The surface covered by the starting nanobody was largely helical: an arginine-bearing helix near the target's N-terminus, a histidine in the loop beyond it, a nearby aspartate and a basic stretch near the C-terminus. The target was an HTH marR-type domain-containing protein from Actinomycetes, or possibly one domain of it.

Target sequence: MRGTSLTEAQRRVLAVLSHGGLLSIDQISRDAELTRLRARTIVSALRGRGLVAPGVGIGSGRYRITSSGLARARVRAA

Starting nanobody: QVQLVESGGGLVQAGGSLRLSCAASGFTFSRNYMAWYRQAPGKEREWVAAITPSGSSTRYADSVKGRFTISRDNAKNTVYLQMNSLKPEDTAVYYCNVILVEGPAGFEEYWGQGTQVTVSA

Co-folded model of the target and the binder:
């Protein structure tokens, strides 16, 4: 387990998702200020780490933060 | 220093309306996703609404959809929550929230002190 680093781009994606709701790659890209390709890659990486999960409906293209992702976002608050 | 200061809470009868404000300072407001949460007595804090940096997209908890509207004024560094058709179950302390990702400390979550909303039957 790599315990130390989320990149800034990964943190943007988690922050966008940590307020709730289900977001598509296009929405994540826009709100996290990433290209669509980078957003897709980052979401895939965060899914592999268990921090993000697909939303309602397989193949819906929407994603939500998991409880592990939320814990990660809140532990680093100043 | 990051500060979030909520205001606009109060006592209102069921069916009434209130508008909450959150004045933000100490960070680049227009670059950050903003949210409202609430905490009722004896319950955990729950997410209510969120808004994109530009205000182009909003999200709501199912319990408030159609009744609450989040908005923002980036010139005034303020986020709002318009609450209509209020119900007793909306009674809670309402908190403004931001998660900053752009500072040298990295990932930082901030909360305001909250503003009390009380809805009487």
């Amino acid at each position: 387990m790599r315990g130390t680093s989320l990149t800034e781009a990964q943190r943007r994606v988690l922050a966008v998702l940590s307020h709730g709701g289900l977001l598509s790659i296009d929405q994540i890209s826009r709100d996290a200020e990433l290209t669509r390709l980078r957003a897709r890659t980052i979401v895939s990486a965060l899914r592999g780490r268990g921090l993000v999960a697909p939303g309602v409906g397989i193949g819906s293209g929407r994603y939500r933060i998991t409880s592990s992702g939320l814990a990660r976002a809140r532990v680093r608050a100043a | 220093q990051v500060q979030l200061v909520e205001s606009g809470g109060g006592l209102v009868q069921a069916g009434g309306s209130l508008r909450l404000s959150c004045a933000a300072s100490g960070f680049t407001f227009s670059r950050n996703y903003m949210a409202w949460y609430r905490q009722a007595p004896g319950k955990e804090r729950e997410w209510v609404a969120a808004i994109t940096p530009s205000g182009s997209s909003t999200r709501y908890a199912d319990s408030v959809k159609g009744r609450f509207t989040i908005s923002r004024d980036n010139a005034k560094n303020t986020v709002y929550l318009q609450m209509n058709s209020l119900k007793p179950e909306d009674t809670a302390v309402y908190y403004c929230n931001v998660i900053l990702v752009e500072g040298p400390a990295g990932f930082e979550e901030y909360w305001g002190q909250g503003t009390q909303v009380t809805v009487s039957a």

None of these binders was made or assayed, so all structures and effects on binding are predictions. Numbering runs sequentially along each chain, without an antibody scheme.

## Phe107 to His, Glu108 to Ala

Changing Phe107 to His and Glu108 to Ala in CDR3 made the modelled interaction much stronger. Phe107 had rested against the target's Arg11, Leu14, Ala15, Arg72 and Ala73, while Glu108 only grazed Ala77. The pose shifted: His107 made a backbone hydrogen bond to target Arg76, and Ala108 lay along target residues 74 to 76, pairing backbone to backbone with Arg74. Binder Leu100 also gained a backbone hydrogen bond to Arg11, although Tyr37 lost its bond to Arg74.

A closer main-chain fit probably explained the gain, but neither substitution can be credited alone. This candidate became the parent sequence.

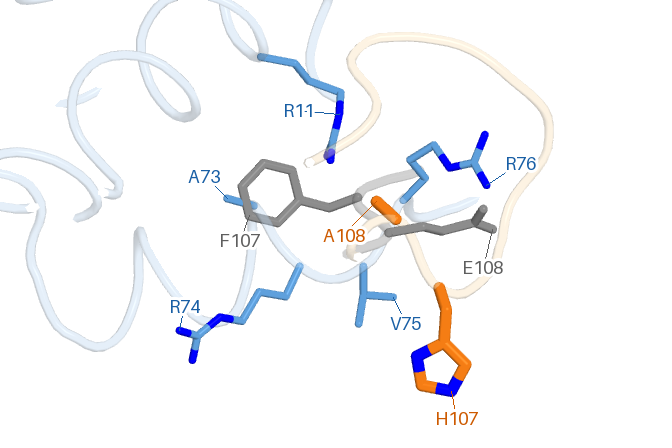
Phe107 to His and Glu108 to Ala near target Arg11 and Ala73 to Arg76, with the old binder laid onto the new pose, old side chains gray, new ones orange and target residues blue. In every panel, a dashed line is a polar contact in that particular model; some don't hold up in repeat predictions, and the text doesn't count them.

## Glu109 to Asp

Shortening CDR3 Glu109 to Asp gave far lower predicted affinity. The glutamate had formed a salt bridge and a backbone pairing with target Arg74, and the variant could not be placed reliably. Aspartate keeps the charge, so the missing methylene may have mattered for reach.

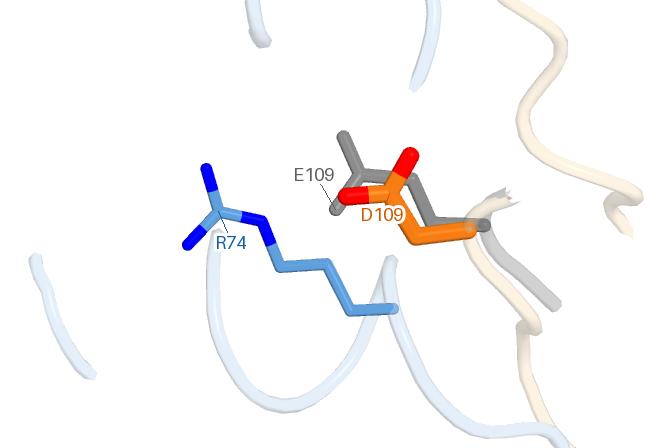
Glu109 to Asp beside target Arg74, overlaid on the earlier pose.

## Ala108 to Gln

With Ala108 changed to Gln, the nanobody was predicted to bind much more weakly. No dependable pose emerged. Alanine had fitted against the target's Arg74, Val75 and Arg76, where a longer side chain might hold the paired backbones apart.

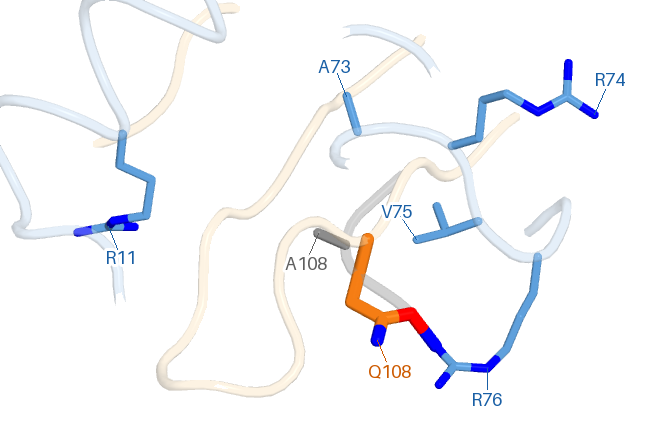
Ala108 to Gln with target Arg11 and Ala73 to Arg76.

## Ala105 to Ile, Gly106 to Asp

Substituting Ala105 to Ile and Gly106 to Asp in CDR3 was expected to reduce affinity sharply. Ala105 had touched target Ala78, whereas isoleucine found no lasting partner. Gly106's backbone pairing with target Arg76 gave way to a glancing contact, and binder Val101 lost touch with Glu8. The loop may need small residues here, though either change could have been responsible.

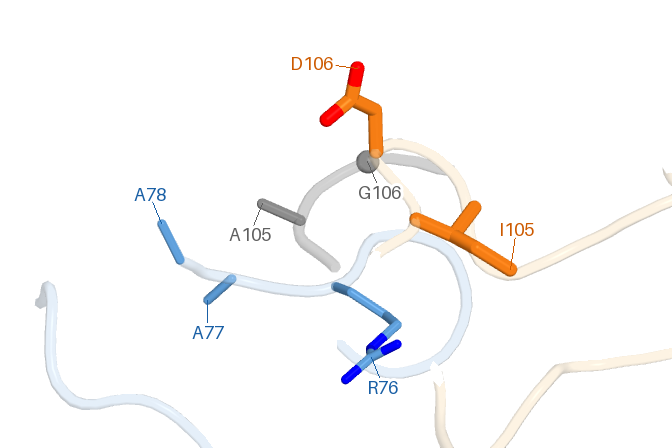
Gly106 to Asp and Ala105 to Ile near target Arg76, Ala77 and Ala78.

## Arg59 to Met

The modelled interaction became far weaker when Arg59 in CDR2 was changed to Met. Arginine had leaned on target Leu23 and hydrogen-bonded to the backbone of Val16 and Gly20. Methionine is long but cannot donate such bonds, which may be why its complex was poorly defined.

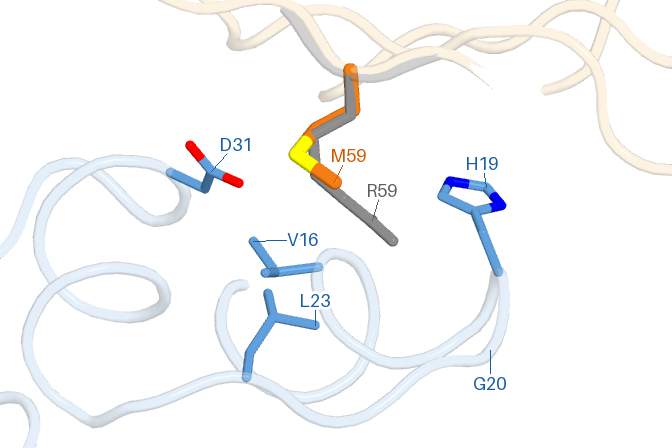
Arg59 to Met on the earlier pose, with target Val16, His19, Gly20, Leu23 and Asp31.

## Ile99 to Tyr, Leu100 to Asp

Ile99 to Tyr with Leu100 to Asp, both in CDR3, lowered predicted affinity greatly. Ile99 had contacted target Ala73, and Leu100 had lain against Arg76 while bonding through the backbone to Arg11. The binding mode became uncertain, perhaps from added bulk, the loss of a nonpolar side chain, or both.

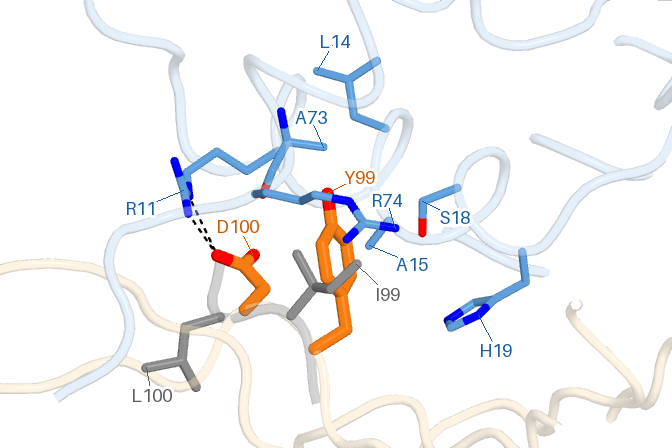
Ile99 to Tyr and Leu100 to Asp near target Arg11, Ala15, His19, Ala73 and Arg74.

## Arg31 to Thr, Ser54 to Gly

A candidate with Arg31 to Thr in CDR1 and Ser54 to Gly in CDR2 was predicted to bind far more weakly. It had no trustworthy pose. The changes removed Arg31's salt bridge to target Glu8 and the hydroxyl of Ser54, a residue that had hydrogen-bonded to target Glu33. Their separate costs were unknown.

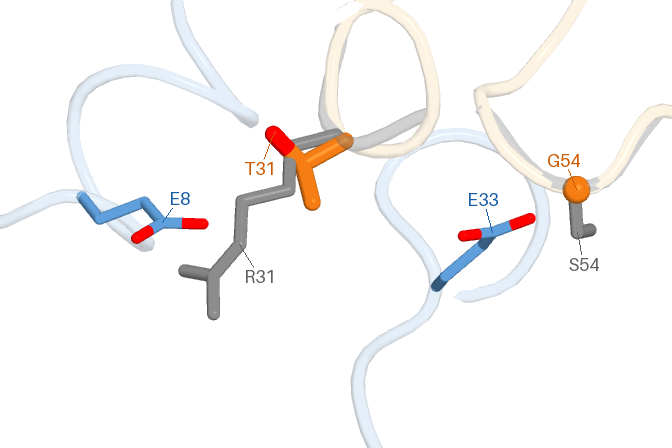
Arg31 to Thr and Ser54 to Gly with target Glu8 and Glu33, shown on the earlier pose.

## Tyr33 to Arg

Changing CDR1 Tyr33 to Arg was expected to reduce affinity substantially. The ring had sat against the target's Val16 and His19, and the variant found no convincing placement. A flexible, charged chain was probably a poor replacement for that flat surface.

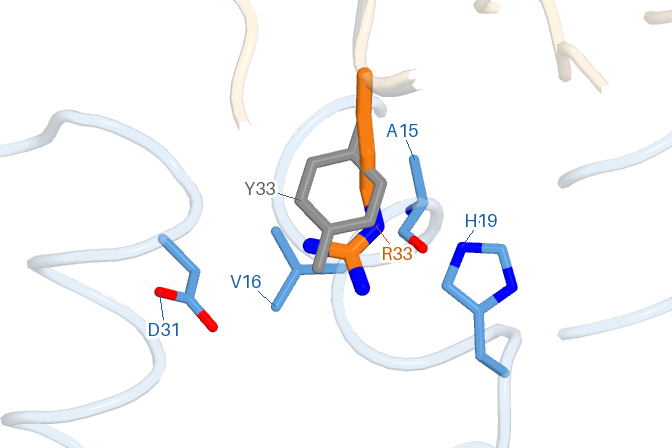
Tyr33 to Arg on the earlier pose, near target Ala15, Val16, His19 and Asp31.

## Asn97 to Phe

Predicted affinity was much lower with Asn97 changed to Phe at the base of CDR3. Asparagine had only brushed target His19, so lost contacts hardly explain the unresolved pose. The ring may have crowded the histidine.

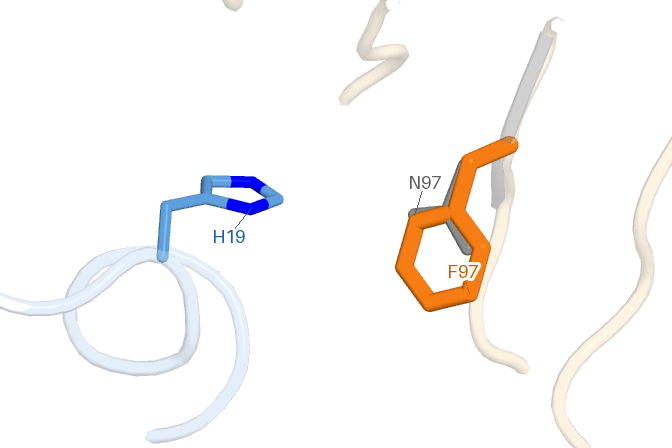
Asn97 to Phe beside target His19, superposed on the earlier pose.

## Arg59 to Ser

Arg59 to Ser weakened the modelled interaction greatly, leaving the docking in doubt. Serine can donate a hydrogen bond, but was presumably too short to reach the target backbone at Val16 and Gly20 or to cover Leu23.

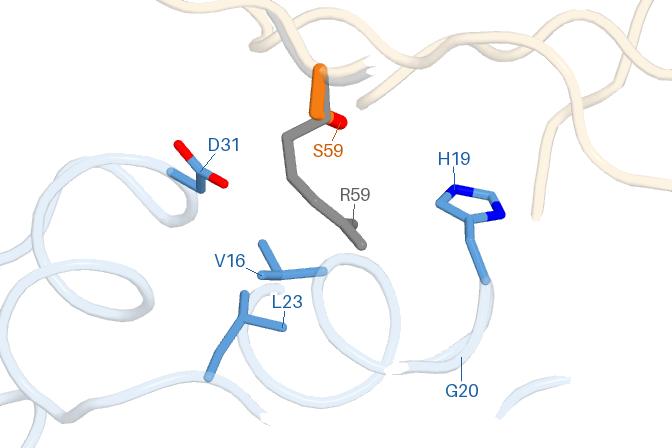
Arg59 to Ser on the earlier pose, with target Val16, His19, Gly20, Leu23 and Asp31.

## Arg59 to Asn

Arg59 to Asn was predicted to bind much more weakly. Again no reliable complex replaced the arginine's contacts with target Val16, Gly20 and Leu23. Together, the substitutions here suggested a need for both length and a positively charged, hydrogen-donating tip.

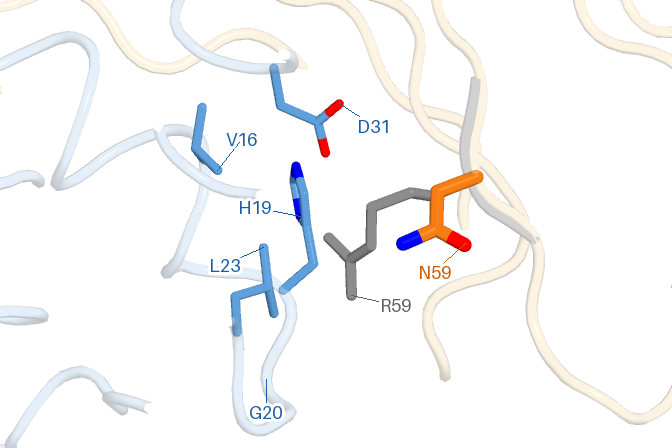
Arg59 to Asn on the earlier pose, with target Val16, His19, Gly20, Leu23 and Asp31.

## Thr52 to Asn

Thr52 to Asn in CDR2 was expected to enhance affinity greatly. Threonine had touched the target's Asp31 and Glu33 and hydrogen-bonded to the latter. Asparagine kept these contacts and added a hydrogen bond to the backbone of Arg30, plausibly because its amide reaches farther than a hydroxyl.

Elsewhere, binder Tyr33 gained a hydrogen bond to Asp31, Ala35 regained contact with His19 and Ile99 met Ala15. This candidate became the new parent sequence.

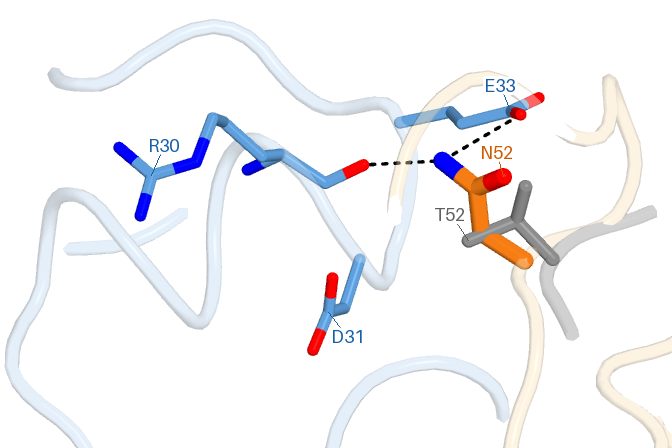
Thr52 to Asn with target Arg30, Asp31 and Glu33.

## Tyr110 to His

Tyr110 to His, at the end of CDR3, left predicted affinity about the same. Tyrosine had only skimmed target Arg76, and histidine made no persistent contact, while binder Ala108 slipped off Val75. The position seemed peripheral, and the parent sequence was kept.

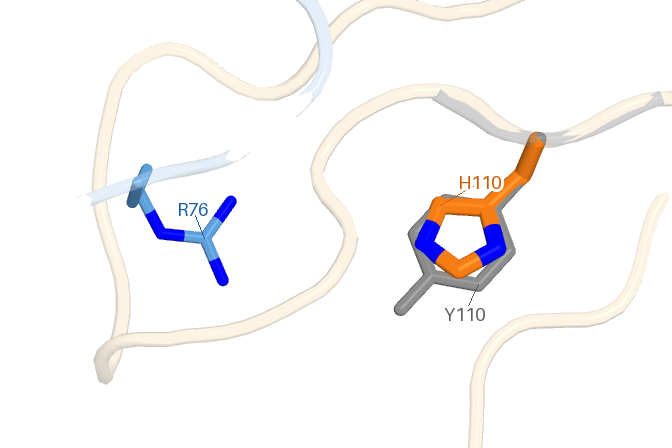
Tyr110 to His near target Arg76.

## Val101 to Gly, Gly106 to Ser

With Val101 to Gly and Gly106 to Ser in CDR3, the modelled interaction got weaker. Valine had nestled against the target's Glu8, Arg11 and Arg12, whereas glycine made only faint contacts. Ser106 lacked the backbone pairing with Arg76, as Asp106 had. Binder Leu100 and Ala105 also lost their holds, and Glu102 approached the like-charged target Glu8. Either substitution could have loosened the loop.

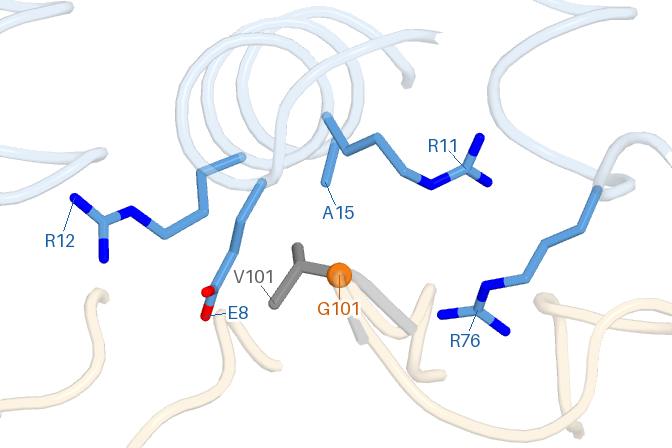
Val101 to Gly with target Glu8, Arg11, Arg12, Ala15 and Arg76.

## Ala35 to Tyr, Asn97 to Tyr

Ala35 to Tyr in CDR1, together with Asn97 to Tyr, gave far lower predicted affinity. Both original residues bordered target His19, the alanine more closely. The pose could not be established, consistent with aromatic rings overfilling that space.

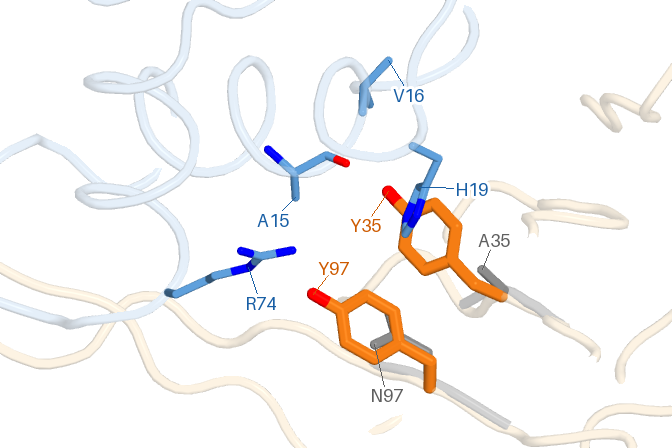
Ala35 to Tyr and Asn97 to Tyr on the earlier pose, with target Ala15, Val16, His19 and Arg74.

## Ala35 to Ser, Pro104 to Tyr

Combining Ala35 to Ser with Pro104 to Tyr in CDR3 was expected to reduce affinity severely. Ala35 had touched target His19, Pro104 had made a backbone hydrogen bond to Arg76, and the variant's placement was unreliable. Added polarity beside the histidine or loss of proline's rigidity could each have contributed.

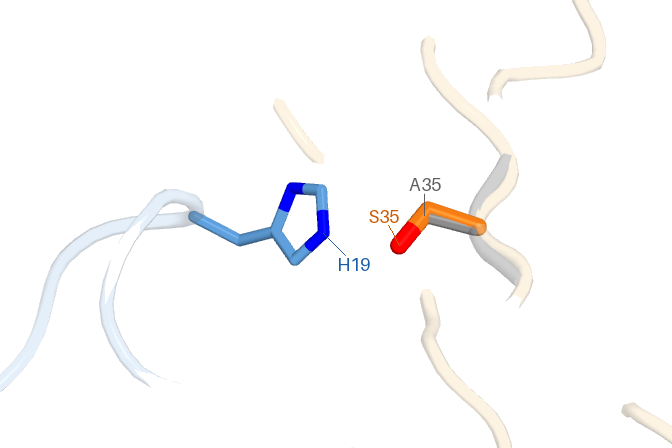
Ala35 to Ser beside target His19, laid onto the earlier pose.

## Arg31 to Glu

Reversing a charge, Arg31 to Glu, left the modelled interaction essentially unchanged. The salt bridge with target Glu8 was lost, and both Glu31 and binder Glu102 sat near that acid. The bridge thus seemed dispensable, hinting that Ser54 to Gly mattered more in the earlier pair, without proving it. The parent sequence stayed.

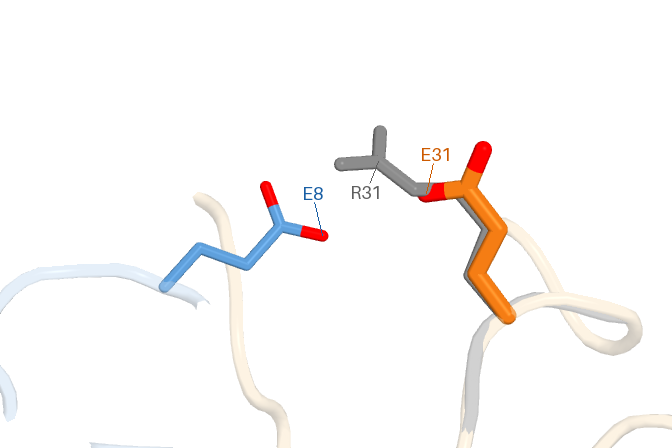
Arg31 to Glu near target Glu8.

## What the target asked of a binder

The best design carried Thr52 to Asn, Phe107 to His and Glu108 to Ala. It had a confidently modelled interface and was predicted to bind far more tightly than the starting nanobody.

Final sequence: QVQLVESGGGLVQAGGSLRLSCAASGFTFSRNYMAWYRQAPGKEREWVAAINPSGSSTRYADSVKGRFTISRDNAKNTVYLQMNSLKPEDTAVYYCNVILVEGPAGHAEYWGQGTQVTVSA

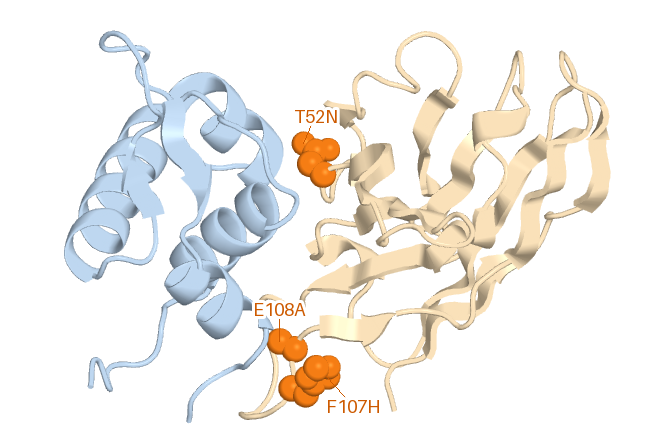
The final complex, with the target pale blue, the binder pale orange and side chains that differ from the start as orange spheres.

The predictions favored a CDR3 lying backbone to backbone along target Arg74 to Arg76, with alanine at binder position 108, a full-length glutamate at 109 and probably glycine at 106. Nonpolar residues at 99 to 101 appeared to suit the neighboring helix and tail, although they were changed only in pairs.

Around target His19, the models preferred Tyr33, with framework Tyr37 and Trp47 alongside and compact residues at 35 and 97. The patch from target Arg30 to Glu33 favored hydrogen-bond donors, notably Asn52 and probably Ser54. Binder Arg59, which in the final model reached the Val16 backbone and formed a salt bridge with Asp31, tolerated none of the replacements tried.

Positions 31 and 110 looked more forgiving. The changes to avoid, on these predictions, were bulk beside target His19 or along its C-terminal tail, and shorter or uncharged side chains at binder positions 59 and 109.